Nanobody variants against the RNA polymerase alpha chain C-terminal domain

The target is the C-terminal domain of the RNA polymerase alpha chain: MDSFSQSNHFLLNLPITELSLSENFKLRSKLMGFFTLQDIIGTNQKDLHELEDYSEHWYFEFVDFLRRKDLLNLLG

The starting nanobody, numbered sequentially along its chain, is: EVQLVESGGGVVQPGGSLRLSCAASGFIMSRVIMVWYRQAAGIERELIARIAPFGGTNYVDSVKGRFTISRDNSENTMYLQMNSLRAEDTGLYYCAKTHLLDDGLEYIFIWGQGTLVTVSS

Modelled complex:
Amino acid sequence: MDSFSQSNHFLLNLPITELSLSENFKLRSKLMGFFTLQDIIGTNQKDLHELEDYSEHWYFEFVDFLRRKDLLNLLG
Amino acid sequence: EVQLVESGGGVVQPGGSLRLSCAASGFIMSRVIMVWYRQAAGIERELIARIAPFGGTNYVDSVKGRFTISRDNSENTMYLQMNSLRAEDTGLYYCAKTHLLDDGLEYIFIWGQGTLVTVSS
Repeated sequence: MDSFSQSNHFLLNLPITELSLSENFKLRSKLMGFFTLQDIIGTNQKDLHELEDYSEHWYFEFVDFLRRKDLLNLLG
Repeated sequence: EVQLVESGGGVVQPGGSLRLSCAASGFIMSRVIMVWYRQAAGIERELIARIAPFGGTNYVDSVKGRFTISRDNSENTMYLQMNSLRAEDTGLYYCAKTHLLDDGLEYIFIWGQGTLVTVSS
């Protein structure tokens, strides 16, 4: 049914600043050194939670974005 | 309290090398992005290098291939190795971390006091 899932994978390598995410999300991502969503996906949960600028609201927005784009299965 | 102390500046000739250090206390350096800025007379501070918590590095084009940012997490110390120095590299060099003030869009840099690099021609 959904033949479009392949087309959304390009979003993972775009600069986060180009995505439809909140300005707070963009700022926090920059402060944690994440430039693409792939940078976030590639970071294990333990290491992610140790970052000073990590927040649950930031992570929720990230997960919700992936869900809306049919990319949620990429989270381990 | 957060403190950053830069050291290693000095006078060198063009083509020379210097290694700057940034010793941190009051926070864990590996948990934040760390940066080097420089300021020449009459010019605003310029970001020159950054290192991410997991080791990713970025440089401004004018220093790529000549400068290397690195970090020793066991010493909570960041370094800037500067090779092939030029007169335009003369300036006051600062290390910094960001600190997000709240959940909004406001943040500040927390700076060291700077270390002077003079490349005399």

Every structure and effect described here is a computed prediction, and none comes from measurement.

Should the K97Y design bind the target worse than the starting nanobody?

Prediction: Yes, it should bind worse. The swap replaces a positively charged lysine in CDR3 with a bulky, neutral tyrosine. Neither design settles into a reliable position on the target, so contacts cannot explain the drop. The starting nanobody remains the working design.

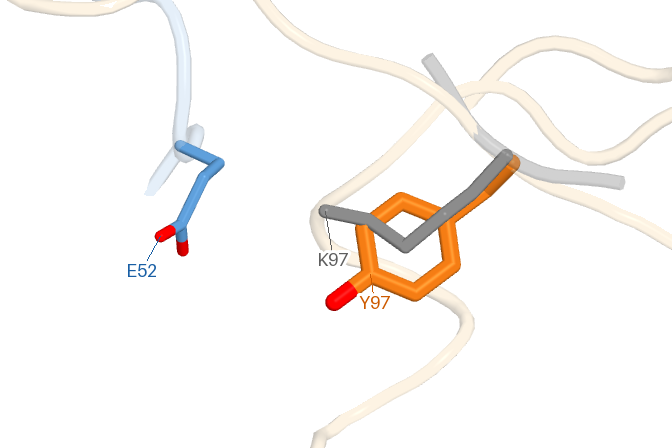
K97Y is shown with target E52, with the old side chain in gray, the new one in orange and the target in blue. Only one of the repeated predictions is pictured each time, with dashes for its possible hydrogen bonds; the text goes by what most predictions agree on, which may be fewer bonds.

Is Y107T bad news for binding?

Prediction: No, it is neutral news, with modelled binding about the same. A large aromatic side chain in CDR3 becomes a small, branched, polar one. The binding geometry is uncertain with either residue, and the swap is not kept.

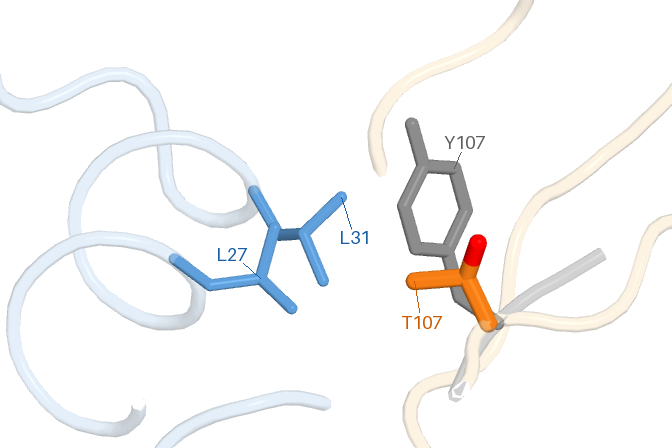
Y107T is shown with target L27 and L31.

True or false: V32H+I33Q+A52G makes the nanobody a weaker binder.

Prediction: False; its computed binding barely shifts. Two hydrophobic CDR1 residues become more polar, and position 52 in CDR2 loses its methyl group. No dependable complex emerges before or after, so the tie says little about any one position. The working design is unchanged.

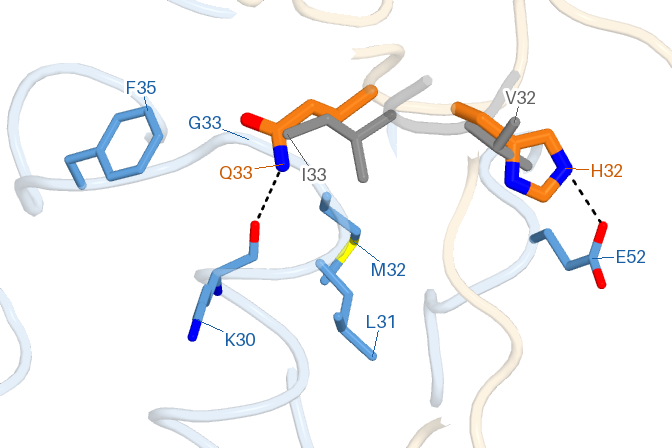
V32H and I33Q are shown with target K30, L31, M32, G33, F35 and E52.

Is binding to the target preserved in the N58H design?

Prediction: Yes, it is expected to be essentially preserved. The contacts of the original CDR2 asparagine cannot be assigned, and the histidine finds no lasting partner on the target, which is consistent with a neutral result. The working design keeps N58.

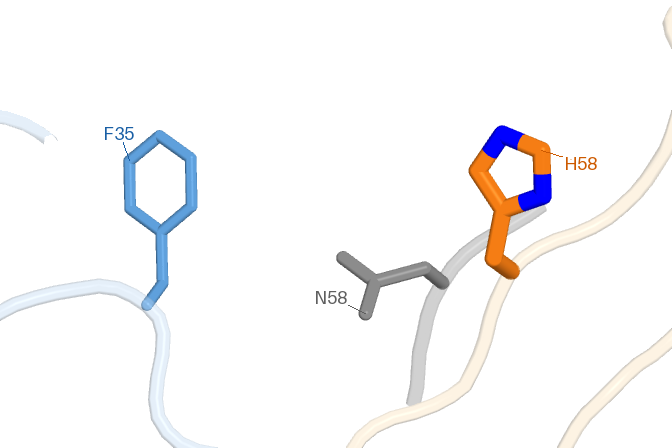
N58H is shown with target F35.

Would you expect R50V+L105K+Y107Q to destabilise the complex?

Prediction: Yes, the modelled complex is less stable. CDR2 loses a positive charge, while CDR3 trades a leucine and an aromatic ring for a charged and a polar side chain. With no trustworthy placement for either design, the loss cannot be traced to a contact or to a single swap. All three are dropped.

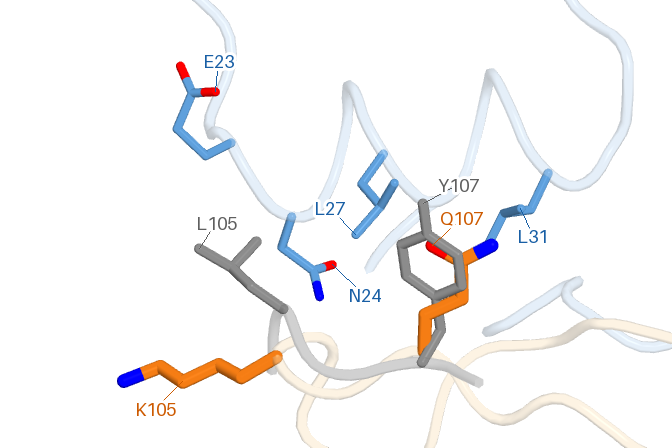
L105K and Y107Q are shown with target E23, N24, L27 and L31.

True or false: with H99Q, the nanobody no longer binds as well as the working design.

Prediction: False; it is predicted to bind far better. With glutamine in place of this CDR3 histidine, the nanobody takes up a well-defined position on the target. Its R31 and V32 meet the target loop spanning E50 to E52, while its L100 and Y107 rest on the target helix carrying L27 and L31.

Q99 itself only grazes target E52, so its direct contacts do not explain so large a gain. Perhaps the flexible amide lets CDR3 adopt a shape that the histidine ring hinders. The H99Q variant becomes the working design.

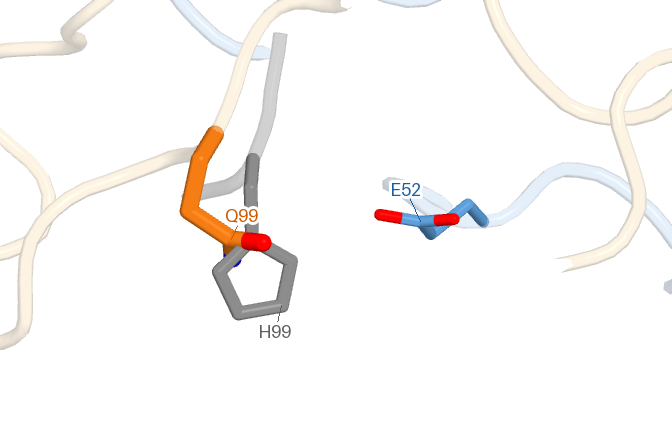
H99Q is shown with target E52.

Should R31K+I33L+L100R bind the target worse than the working design?

Prediction: Yes, predicted binding is worse. In CDR1, K31 still lies against target E50 and keeps the backbone-to-backbone hydrogen bond with target E52. It lacks the arginine's hydrogen bond to the E50 backbone and its contact with target L51. L33 touches target L31 but no longer G33.

In CDR3, R100 gives up target L27 and forms a salt bridge with target D53, which also brings its charge near the positive target R28. Elsewhere, binder D103 gains a backbone hydrogen bond to target N24 and a salt bridge with R28, and binder L105 reaches L27. Lost contacts and repulsion may outweigh these gains, though no single swap can be blamed. None is kept.

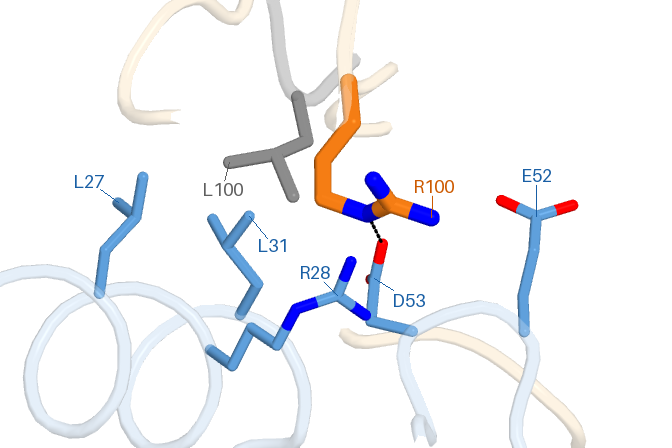
L100R is shown with target L27, R28, L31, E52 and D53.

Does Y107F spell trouble for binding?

Prediction: Yes, modelled binding suffers. Phenylalanine sits against target L27 and L31 as tyrosine does, so the contacts leave the drop unexplained. The only chemical difference is the hydroxyl, which might matter for solvation or for the shape of CDR3. Y107 stays in the working design.

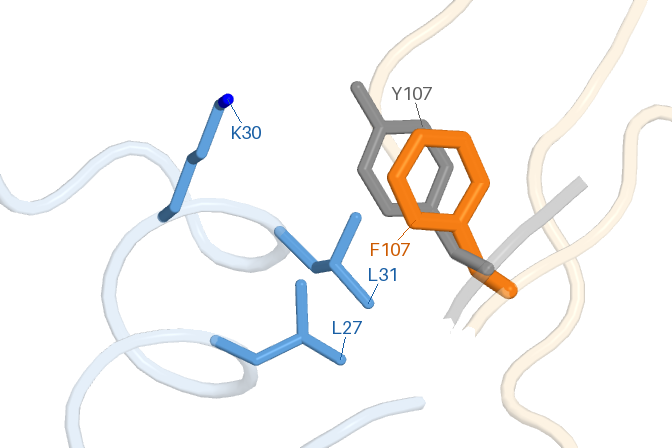
Y107F is shown with target L27, K30 and L31.

True or false: Y107L makes the nanobody a weaker binder.

Prediction: True, it is computed to be far weaker. Tyrosine covers target L27 and L31, whereas with leucine the whole nanobody loses its defined placement. Leucine looks like a natural partner for two other leucines, so the result suggests that hydrophobicity alone is not enough here and that shape also matters. The swap is discarded.

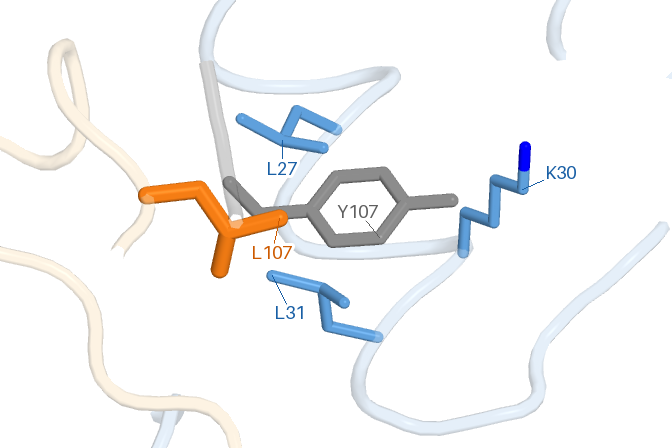
Y107L is shown with target L27, K30 and L31.

Is binding preserved in the V32S+I33M+L100R design?

Prediction: No, it is expected to fall sharply. S32 stays against target E52, as valine does, and M33 keeps target L31 but loses G33. R100 again abandons target L27 and pairs with target D53, close to the like charge of target R28.

The losses spread beyond the swapped residues. Binder R31 loses its hydrogen bond to the target E50 backbone and its contact with target L51, and binder Y107 comes away from target L31. Both CDR1 and CDR3 appear to loosen, but this design cannot apportion the damage among its swaps. The working design stands.

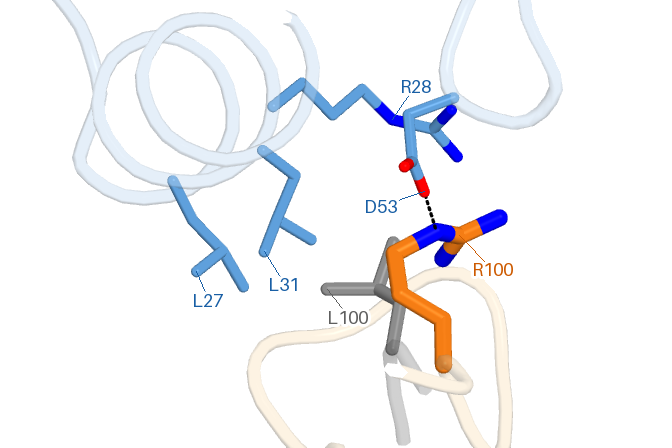
L100R is shown with target L27, R28, L31 and D53.

Would you expect Y107E to destabilise the complex?

Prediction: Yes, the computed complex is greatly destabilised. The ring lying on target L27 and L31 gives way to a carboxylate, and the nanobody can no longer be placed reliably. A likely reason is that a charge sheds water at a cost that two leucines cannot repay. The swap is not carried forward.

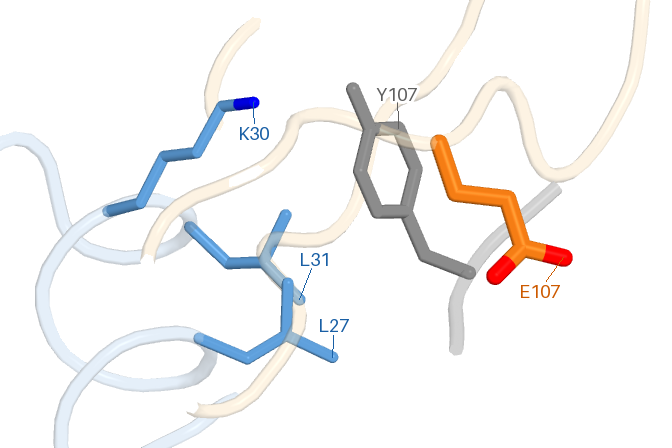
Y107E, laid onto the earlier design's pose, is shown with target L27, K30 and L31.

True or false: with I33M, the nanobody no longer binds as well as the working design.

Prediction: False; it is modelled to bind better. Isoleucine at this CDR1 position touches target L31 and G33, while methionine touches only L31. Binder R31 also loses its hydrogen bond to the target E50 backbone and its contact with target L51. These losses do not explain an improvement, although the flexible, unbranched methionine may fit against L31 with less strain. I33M joins H99Q in the working design.

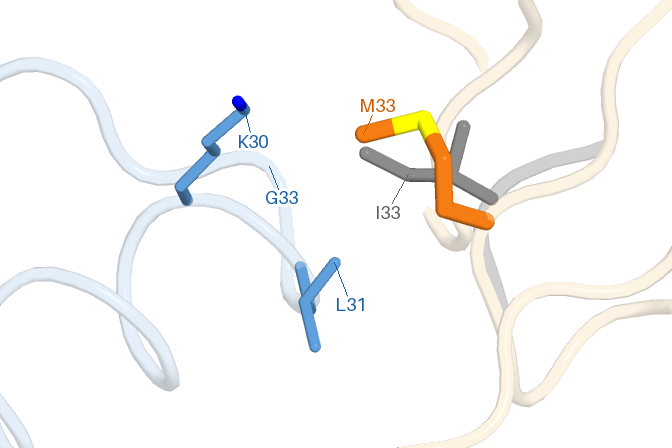
I33M is shown with target K30, L31 and G33.

Should the L100M design bind the target worse than the working design?

Prediction: Yes, it is expected to bind worse. Methionine meets the same target residues as leucine, namely L27, R28 and L31, but other CDR3 contacts change. Binder D102 gains a backbone hydrogen bond to target R28, and binder D103 gains one to target N24 along with a salt bridge to R28. Meanwhile, binder Y107 loses target L31. The compact leucine may support hydrophobic packing that is worth more than the added polar contacts. L100 is retained.

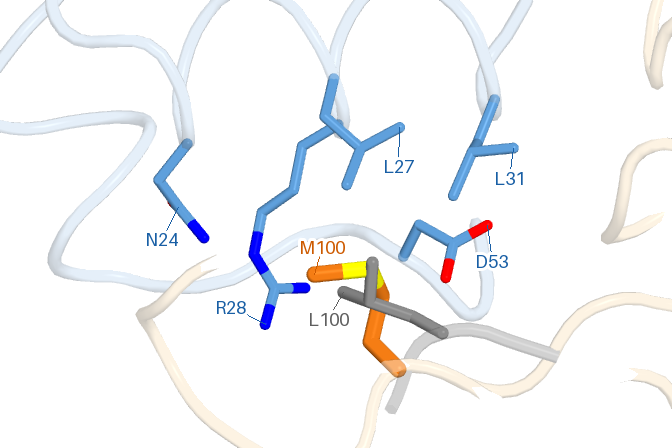
L100M is shown with target N24, L27, R28, L31 and D53.

Is L100R+D102G+E106D bad news for binding?

Prediction: Yes, predicted binding suffers. R100 gains a hydrogen bond to the target E52 backbone and a salt bridge with target D53, but it leaves target L27 and L31 and lies against the like-charged target R28. Binder position 102 has no stable contact before or after, and shortening E106 to aspartate removes a faint touch on L27.

Binder D103 adds a backbone hydrogen bond to target N24, while binder Y107 loses L31. Trading hydrophobic contact for polar bonds again seems unfavorable, though the three CDR3 swaps are not separated here. The working design takes none of them.

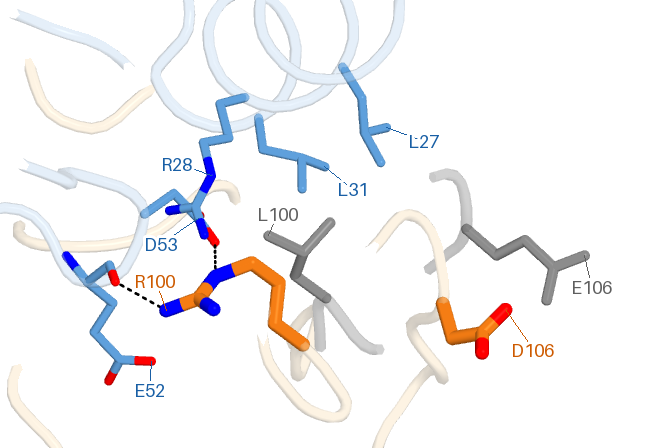
L100R and E106D are shown with target L27, R28, L31, E52 and D53.

True or false: V32S makes the nanobody a weaker binder.

Prediction: True, its computed binding is far weaker. Both residues lie against target E52, and binder R31 even gains a salt bridge with target E50, so the contacts do not account for the loss. The branched, nonpolar valine may fit the carbon stem of E52 or brace CDR1 in a way that serine cannot. This swap could also explain much of the loss with V32S+I33M+L100R. V32 stays.

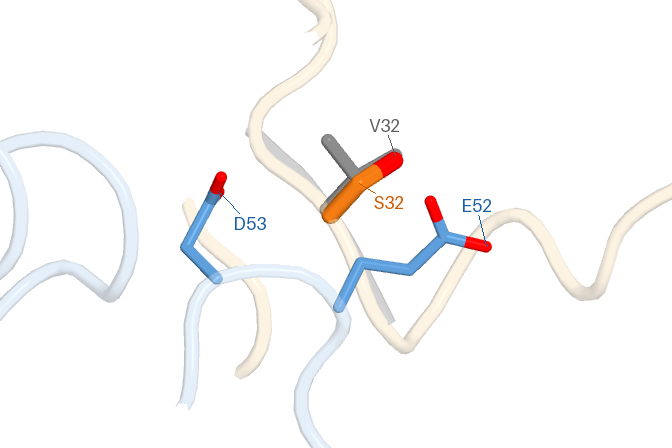
V32S is shown with target E52 and D53.

Is binding preserved in the G56N+E106T+Y107V design?

Prediction: Modelled binding is preserved and improved. In CDR2, where glycine has no lasting contact, N56 forms a hydrogen bond to the backbone of target G33. T106 brushes target L27 as lightly as the glutamate does, and V107 keeps the tyrosine's contacts with target L27 and L31.

The new hydrogen bond is a plausible contributor, but no swap is tested alone, so none can take the credit. The result does indicate that position 107 need not be aromatic in this setting. All three swaps enter the working design.

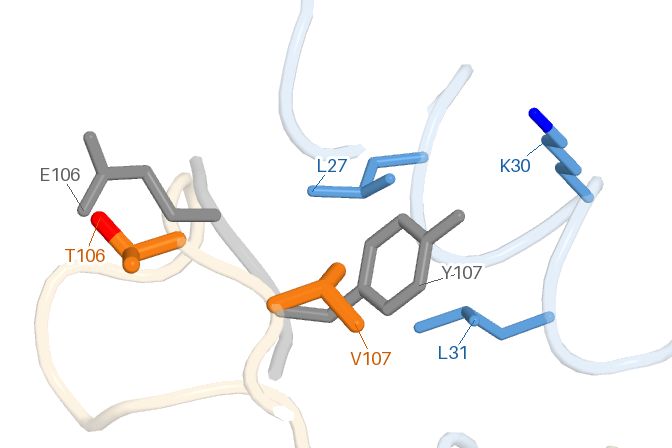
E106T and Y107V are shown with target L27, K30 and L31.

Would you expect V32R to destabilise the complex?

Prediction: Yes, the complex is predicted to be much less stable. Arginine keeps the valine's contact with target E52 and adds a salt bridge to it, so the contacts alone would suggest a gain. Since the small serine and the long arginine both fare badly in a well-placed nanobody, this position probably needs a compact, nonpolar side chain. The working design keeps V32.

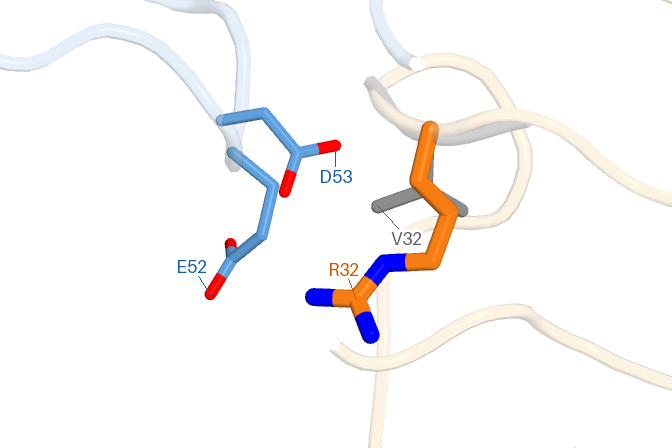
V32R is shown with target E52 and D53.

Which design comes out best overall?

Prediction: I33M+G56N+H99Q+E106T+Y107V, which has a confidently modelled interface and is expected to bind far better than the starting nanobody. Its sequence is: EVQLVESGGGVVQPGGSLRLSCAASGFIMSRVMMVWYRQAAGIERELIARIAPFGNTNYVDSVKGRFTISRDNSENTMYLQMNSLRAEDTGLYYCAKTQLLDDGLTVIFIWGQGTLVTVSS

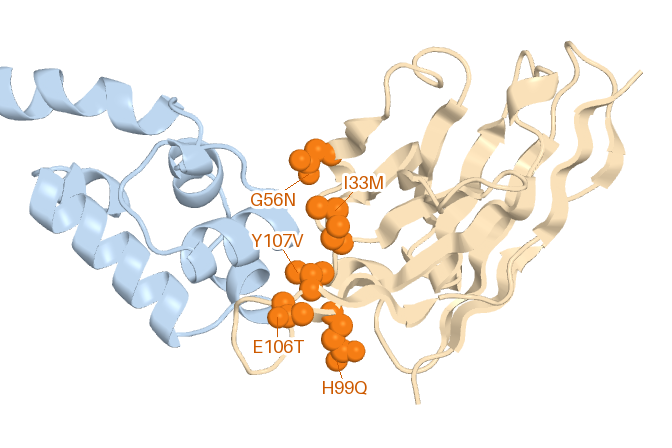
The whole final complex is shown with the target in pale blue, the binder in pale orange and the side chains that differ from the start as orange spheres.

What does this target want from a binder?

The predictions favor well-fitted nonpolar side chains on the target helix bearing L27 and L31. Binder L100 and V107 cover both leucines, with M33 and T98 adding contact at L31. Nearby, binder L105 rests on target E23, and the backbone of binder G104 hydrogen-bonds to target N24. Glutamine is strongly preferred to histidine at binder position 99, apparently for indirect reasons.

Around target E52, they favor a compact valine at binder position 32, accompanied by a backbone hydrogen bond from binder R31 and a salt bridge from binder K97. In CDR2, N56 bonds to the target G33 backbone, P53 meets target M32 and L51, and F54 lies against target F34, T43, D47 and L51, although P53 and F54 are never varied.

The predictions disfavor serine or arginine at binder position 32, tyrosine at 97, methionine at 100, and the combinations that put arginine at 100 beside target R28. At 107, phenylalanine and especially leucine or glutamate fall short of tyrosine, and valine is supported only together with G56N+E106T. Added salt bridges repeatedly accompany weaker predicted binding, so they are a poor reason to give up a close nonpolar fit on this target.